The target is an RNA polymerase sigma-70 region 4 domain-containing protein from Robinsoniella.

Target sequence: MPKGGNRYVCIYKTEIWEEYEMLDKKMLEEYKVLGKEIASLKMQLADKKNQAMGCSKDKRRRVLELEKKLKHQMEECEVQKLEVEEFITDIEDVTTRMIFRYLYLENLTQKEVERKIHLDQSVISKRVTRYLKLHSMHKNT

Starting minibinder: MISALERRRLRRVLDRLMQLFNAFENIVNNGLTESSLQAMEDALADFRSAKSEAESVSSKVEKAQAFFESQFEELKAQLEQ

Here is the predicted structure of the unmutated complex.
Amino acid sequence: MPKGGNRYVCIYKTEIWEEYEMLDKKMLEEYKVLGKEIASLKMQLADKKNQAMGCSKDKRRRVLELEKKLKHQMEECEVQKLEVEEFITDIEDVTTRMIFRYLYLENLTQKEVERKIHLDQSVISKRVTRYLKLHSMHKNT
Amino acid sequence: MISALERRRLRRVLDRLMQLFNAFENIVNNGLTESSLQAMEDALADFRSAKSEAESVSSKVEKAQAFFESQFEELKAQLEQ
């Protein structure tokens, strides 16, 4: 039996789960930026579609390639945004689900969330952290 | 902001590290054999490949890698004796 290996395994497993939690929390926090990015990309895409209709053959080809890149970027943002929405919708506990909706979808402040659900900040934070430790956004489906 | 691609790469690194954990735990729980050592070696190779594709990894991932690299060499030496 490897000496000391079991103690290190417990420590490293905890740290790996913390890394998963960090990636998931960052994705949740980025939800509001994704909405802004999608709106900007929609405007840029419409502009490039119009620009392609009035260009020379060589310039039009370059504009169409840029249009393709913008559409791809927008679709990636929309997929990520949907993943956040699905994750939160699938939370079974009503209180926990409402905490996530207020914090990440509606972007309410901690004080606003406290007022709406009648829990203090420390309880809200612990519920979020506990849920993310137990549930990955990229679980097998 | 981490790009969607880099986030996927980092998650793959963590997945391979977890598989390496499992291979090591199998040796601890069920014994060191040529087969179980080979499974750990394969898991370590898969982890190194995933890590090489990511732009960077956390110091916690680096530390875990160093531990498993050292444990693999120790286990390999045990089996050869």

Every structure and binding effect described here is a computational prediction, not a measurement.

Relative to the starting design, our baseline, changing Lys60 to Ser and Lys63 to Ser makes the predicted interaction neither stronger nor weaker. Both sit on the binder's third helix. Ser60 gives up the lysine's salt bridge to target Glu18 but hydrogen-bonds to target Glu15, while Ser63 only grazes target Tyr12, which Lys63 leaned on. Either the exchange evens out or these lysines contribute little. The baseline stays.

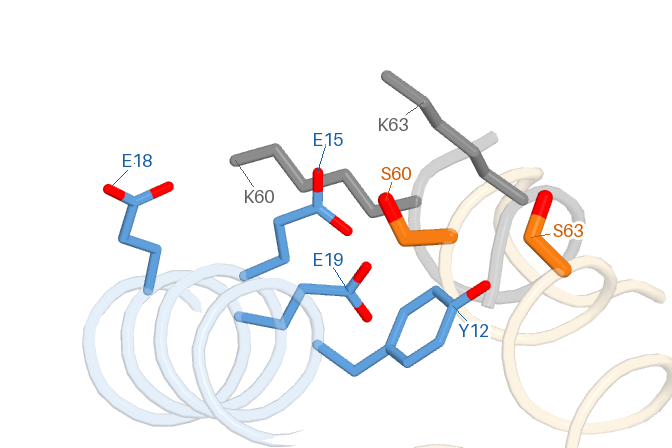
Lys60 to Ser and Lys63 to Ser near target Tyr12, Glu15 and Glu18, with old side chains gray, new ones orange and target residues blue. Only one of the repeated predictions is pictured each time, with dashes for its possible hydrogen bonds; some don't hold up in repeat predictions, and the text doesn't count them.

Leu14 to Ile: no change in predicted binding. On the binder's first helix, Leu14 lies against target Glu19 and Tyr20. Isoleucine keeps both partners and also reaches target Leu23. The site seems to accept either hydrocarbon shape, and the leucine stays.

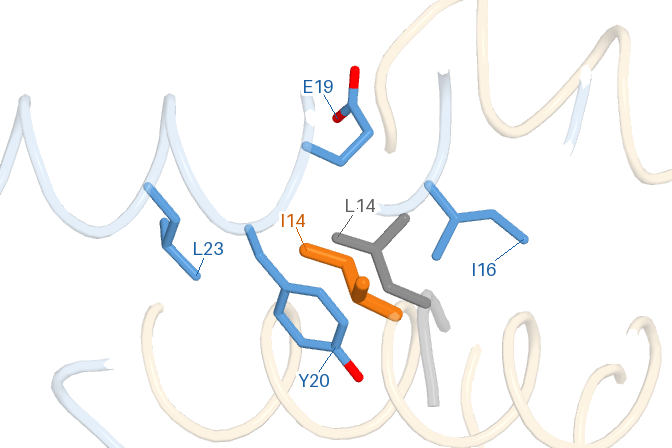
Leu14 to Ile, with target Ile16, Glu19, Tyr20 and Leu23.

The binder bearing Ile2 to Leu and Arg11 to Pro is predicted to underperform the baseline. Leu2, in the N-terminal loop, settles against target Lys26 and makes a backbone hydrogen bond with target Glu30, where isoleucine hardly touched. Pro11 contacts target Leu23 and His138, but the arginine's salt bridge to target Asp24, hydrogen bond to Ser136 and packing on Tyr20 are gone. Proline also lacks the amide hydrogen a helix needs, making it the likelier culprit. Neither edit is kept.

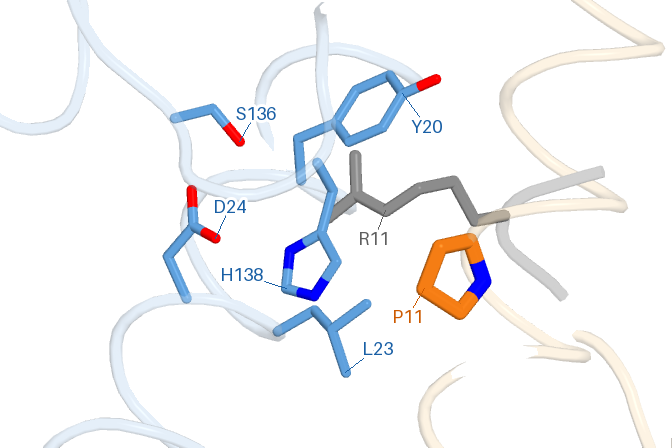
Arg11 to Pro, with target Tyr20, Leu23, Asp24, Ser136 and His138.

Against the baseline, Met18 to Pro with Phe21 to Thr makes the predicted interaction far weaker. Met18 normally rests on target Ile16 and Trp17, and Phe21 on target Val9 and Lys13. The variant cannot be placed on the target with confidence, so there are no new contacts to read. A proline in the middle of the main binding helix could well distort it, though the threonine may share the blame. The pair is dropped.

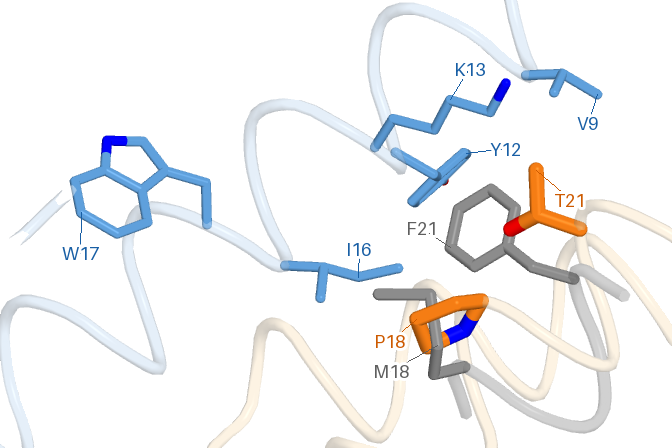
Met18 to Pro and Phe21 to Thr, with target Val9, Lys13, Ile16 and Trp17.

Arg7 to Leu with Leu14 to Tyr: predicted binding is about the same. Leu7, on the first helix, keeps the arginine's contact with target Met27 and adds target Leu23. Tyr14 spreads across target Ile16, Glu19, Tyr20 and Leu23 and hydrogen-bonds to Glu19. There is evidently room for a ring here, but the wider coverage brings no net gain, and the baseline stands.

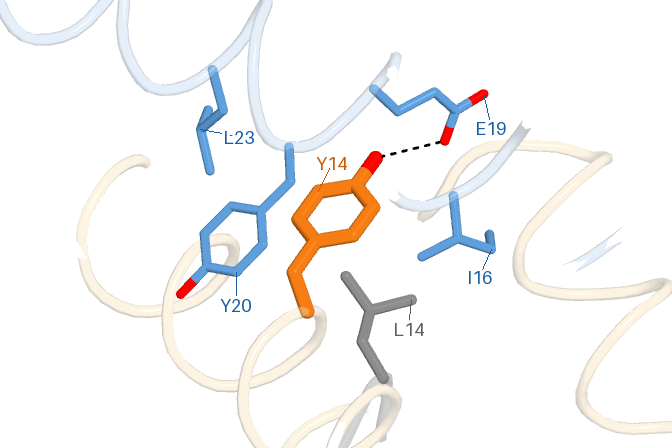
Leu14 to Tyr, with target Ile16, Glu19, Tyr20 and Leu23.

The binder bearing Ile2 to Leu alone performs like the baseline in the prediction, and is not kept. Both side chains merely brush target Leu23, Lys26 and Glu30. Since the leucine is harmless by itself, the earlier loss most likely came from Pro11.

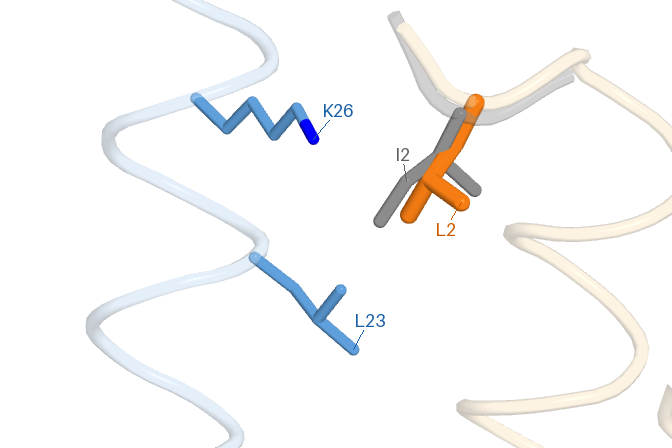
Ile2 to Leu, with target Leu23 and Lys26.

Compared with the baseline, Leu14 to Asn with Phe24 to Arg makes the modelled interaction much weaker. No reliable bound arrangement emerges. Both edits replace a hydrophobic group on the first helix with a polar one, at position 14 against target Glu19 and Tyr20 and at position 24 against target Val9. Burying an amide or a charge without a good partner is costly, which may explain the result, but I cannot separate the two edits. Both are discarded.

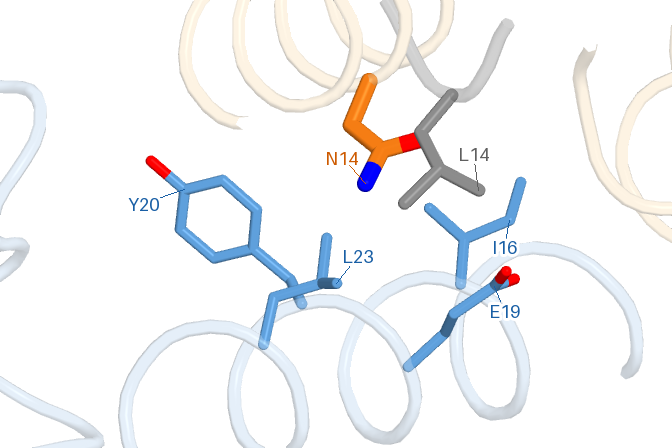
Leu14 to Asn, with target Ile16, Glu19, Tyr20 and Leu23.

Phe21 to Val: a better predicted binder. Valine touches the same target residues as the ring did, Val9 and Lys13. The differences lie around it: binder Met18 now packs against that lysine, binder Asn22 hydrogen-bonds to it, and binder Ala4 meets target Gln80. My reading is that a compact hydrophobic side chain lets the helix seat more comfortably. This variant becomes the baseline.

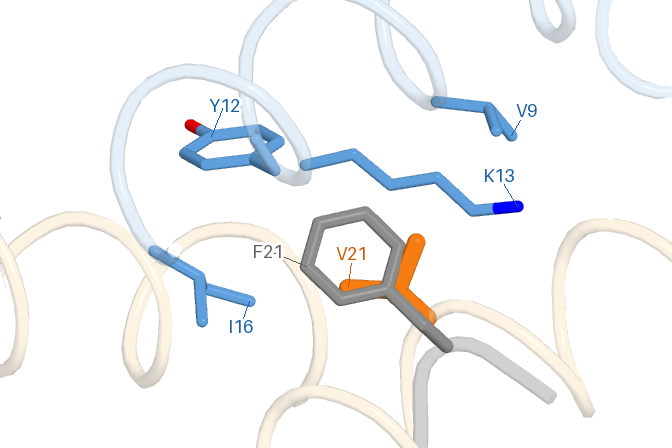
Phe21 to Val, with target Val9, Tyr12, Lys13 and Ile16.

The binder bearing Leu14 to Ser and Lys60 to Val is expected to underperform this baseline. Ser14 still touches target Tyr20, with a backbone hydrogen bond, but no longer covers target Glu19. Val60 rests on target Glu15 and cannot form the salt bridge to Glu18. That bridge was lost without net cost in the serine pair, so I suspect the small polar residue at 14, although neither edit is tested alone. The baseline is unchanged.

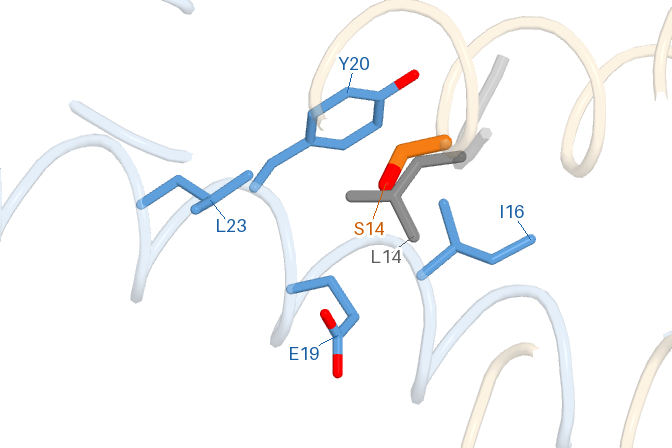
Leu14 to Ser, with target Ile16, Glu19, Tyr20 and Leu23.

Relative to the baseline, Leu17 to Met with Ser58 to Gln makes the predicted interaction far weaker. Met17, on the first helix, lies on target Ile16 just as leucine did. Gln58, in the loop before the third helix, loses the serine's hydrogen bond to target Glu19 and finds no stable partner. The links from binder Asn22 to target Lys13 and from binder Lys60 to target Glu18 also disappear. These changes do not fully explain so large a drop, and the pair is dropped.

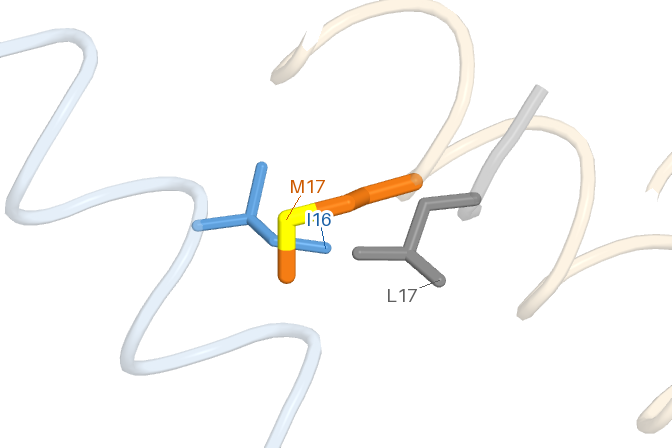
Leu17 to Met, with target Ile16.

Leu14 to Arg with Val28 to Tyr: a far worse predicted binder, also set aside. The complex is too uncertain to show new contacts. Arginine brings a charge to a spot where leucine packed against target Glu19 and Tyr20, and even the nearby glutamate does not rescue the variant. Tyrosine adds bulk where Val28, late in the first helix, sat against target Gly5. Either could spoil the fit.

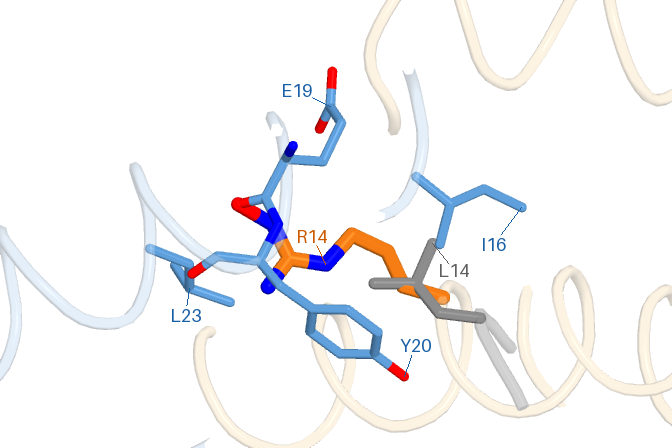
Leu14 to Arg, with target Ile16, Glu19, Tyr20 and Leu23.

The binder bearing Arg7 to Lys is predicted to perform like the baseline. Lysine keeps the contact with target Met27, adds Leu23, forms a salt bridge with Glu30 and hydrogen-bonds to Gln80, while binder Ala4 loses its contact with that glutamine. Exposed polar interactions compete with water, which may be why these buy nothing overall. The edit is not carried forward.

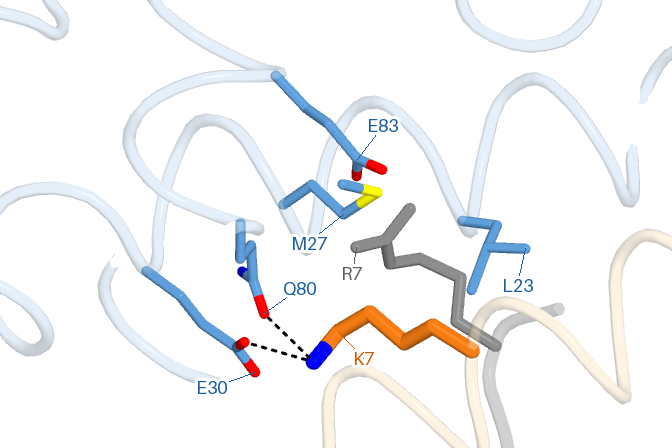
Arg7 to Lys, with target Leu23, Met27, Glu30, Gln80 and Glu83.

Against the baseline, Arg7 to Ile with Leu17 to Trp makes the predicted interaction stronger. Ile7 lies on target Leu23 as well as Met27, and the tryptophan extends the old leucine's contact with target Ile16 to Tyr12. Early in the helix, binder Ala4 gains target Cys77, Leu5 gains target Glu76, and Arg8 forms a salt bridge to that glutamate.

The binder improves despite losing the Arg11 salt bridge to target Asp24 and the Ser58 hydrogen bond to target Glu19, so neither looks essential. Better hydrophobic coverage is a plausible cause, but neither edit can claim the credit alone. Both enter the baseline.

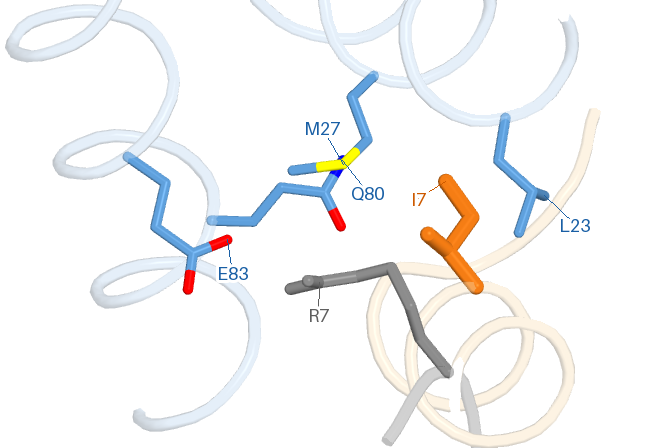
Arg7 to Ile, with target Leu23, Met27, Gln80 and Glu83.

Leu14 to Ile with Gln78 to Glu: no change in computed binding. Isoleucine again covers target Glu19 and Tyr20, though without the backbone hydrogen bond that Leu14 now makes to Tyr20. On the third helix, Glu78 preserves the glutamine's hydrogen bond to the backbone of target Met1. Both edits largely reproduce what was there, and the baseline stays.

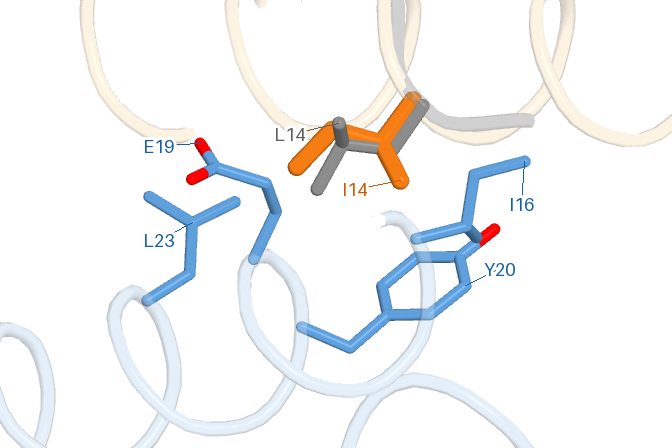
Leu14 to Ile, with target Ile16, Glu19, Tyr20 and Leu23.

The binder bearing Leu5 to Val and Glu25 to Gln is predicted to outperform the baseline. Near the start of the first helix, Leu5 packed only against target Glu76, whereas valine also meets His72 and Gln73. Gln25 stays on target Val9 and replaces the salt bridge to target Lys13 with a hydrogen bond, and binder Ile27 picks up target Pro2. The shorter side chain at 5 may allow a closer approach, though the glutamine could contribute too. This is the new baseline.

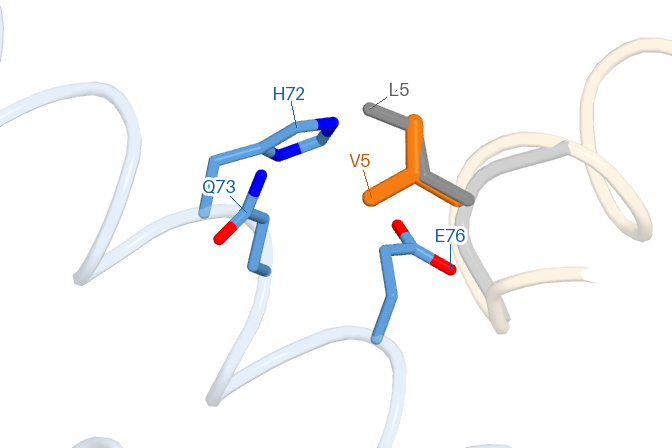
Leu5 to Val, with target His72, Gln73 and Glu76.

Relative to the baseline, Ala4 to His makes the predicted interaction weaker. The alanine nestles among target Glu76, Cys77 and Gln80. Histidine keeps the latter two, adds a backbone hydrogen bond with Gln80 and reaches target Leu34, but leaves Glu76. Next door, binder Val5 loses target Gln73 and Glu76, and binder Ile2 loses its backbone hydrogen bond with target Glu30. The ring probably levers this end of the helix out of place, so alanine stays.

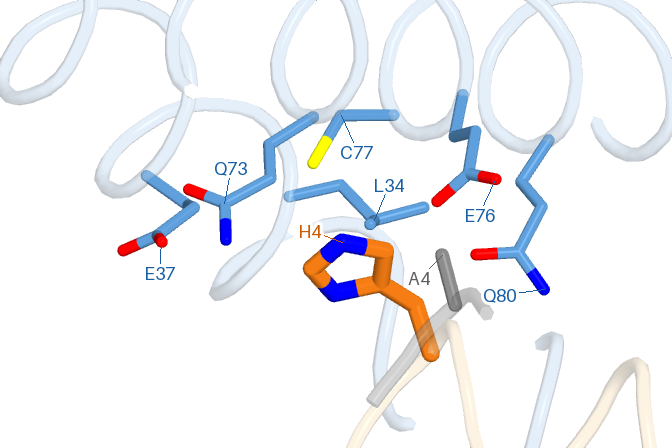
Ala4 to His, with target Leu34, Gln73, Glu76, Cys77 and Gln80.

The best design overall carries Leu5 to Val, Arg7 to Ile, Leu17 to Trp, Phe21 to Val and Glu25 to Gln. It is predicted to bind far better than the start, with a confidently modelled interface.

Final sequence: MISAVEIRRLRRVLDRWMQLVNAFQNIVNNGLTESSLQAMEDALADFRSAKSEAESVSSKVEKAQAFFESQFEELKAQLEQ

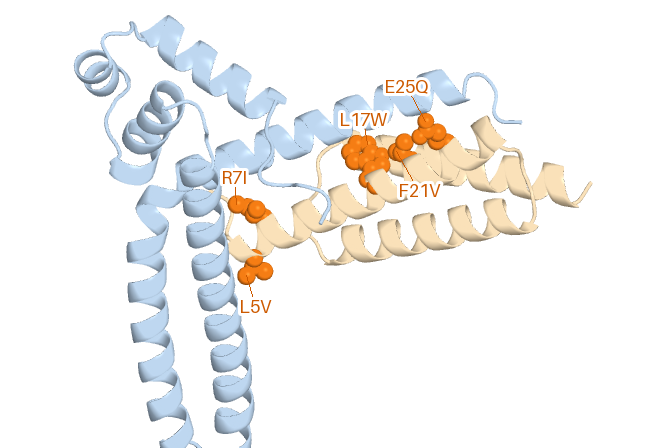
The final complex, with the target pale blue, the binder pale orange and side chains that differ from the start as orange spheres.

For this target, the predictions favor an unbroken first helix with a largely hydrophobic face. In its middle, they favor Leu or Ile at 14, or possibly Tyr, against target Glu19 and Tyr20, with Met18 over target Ile16 and Trp17. Trp17 of the binder, on target Tyr12 and Ile16, is favored in combination with Ile7 on target Met27. Compact side chains suit the close approaches: Ala4 by target Cys77, Val21 by target Val9 and Lys13, and probably Val5 by target His72 and Gln73. Binder Phe24 and Val28 cover the target's N-terminal end, while Phe67 and Phe68 on the third helix rest on target Tyr12.

Polar partners line this face, with binder Arg8 and Arg11 at target Glu76 and Glu83, Asp15 at target Tyr20 and His138, and Asn22 and Gln25 at target Lys13. Extra polar contacts alone do not reliably improve predicted binding. The predictions argue against a bulky residue at 4 and, from paired edits only, against proline within the first helix, Asn, Ser or Arg at 14, a charge at 24, a large ring at 28, and Met17 combined with Gln58.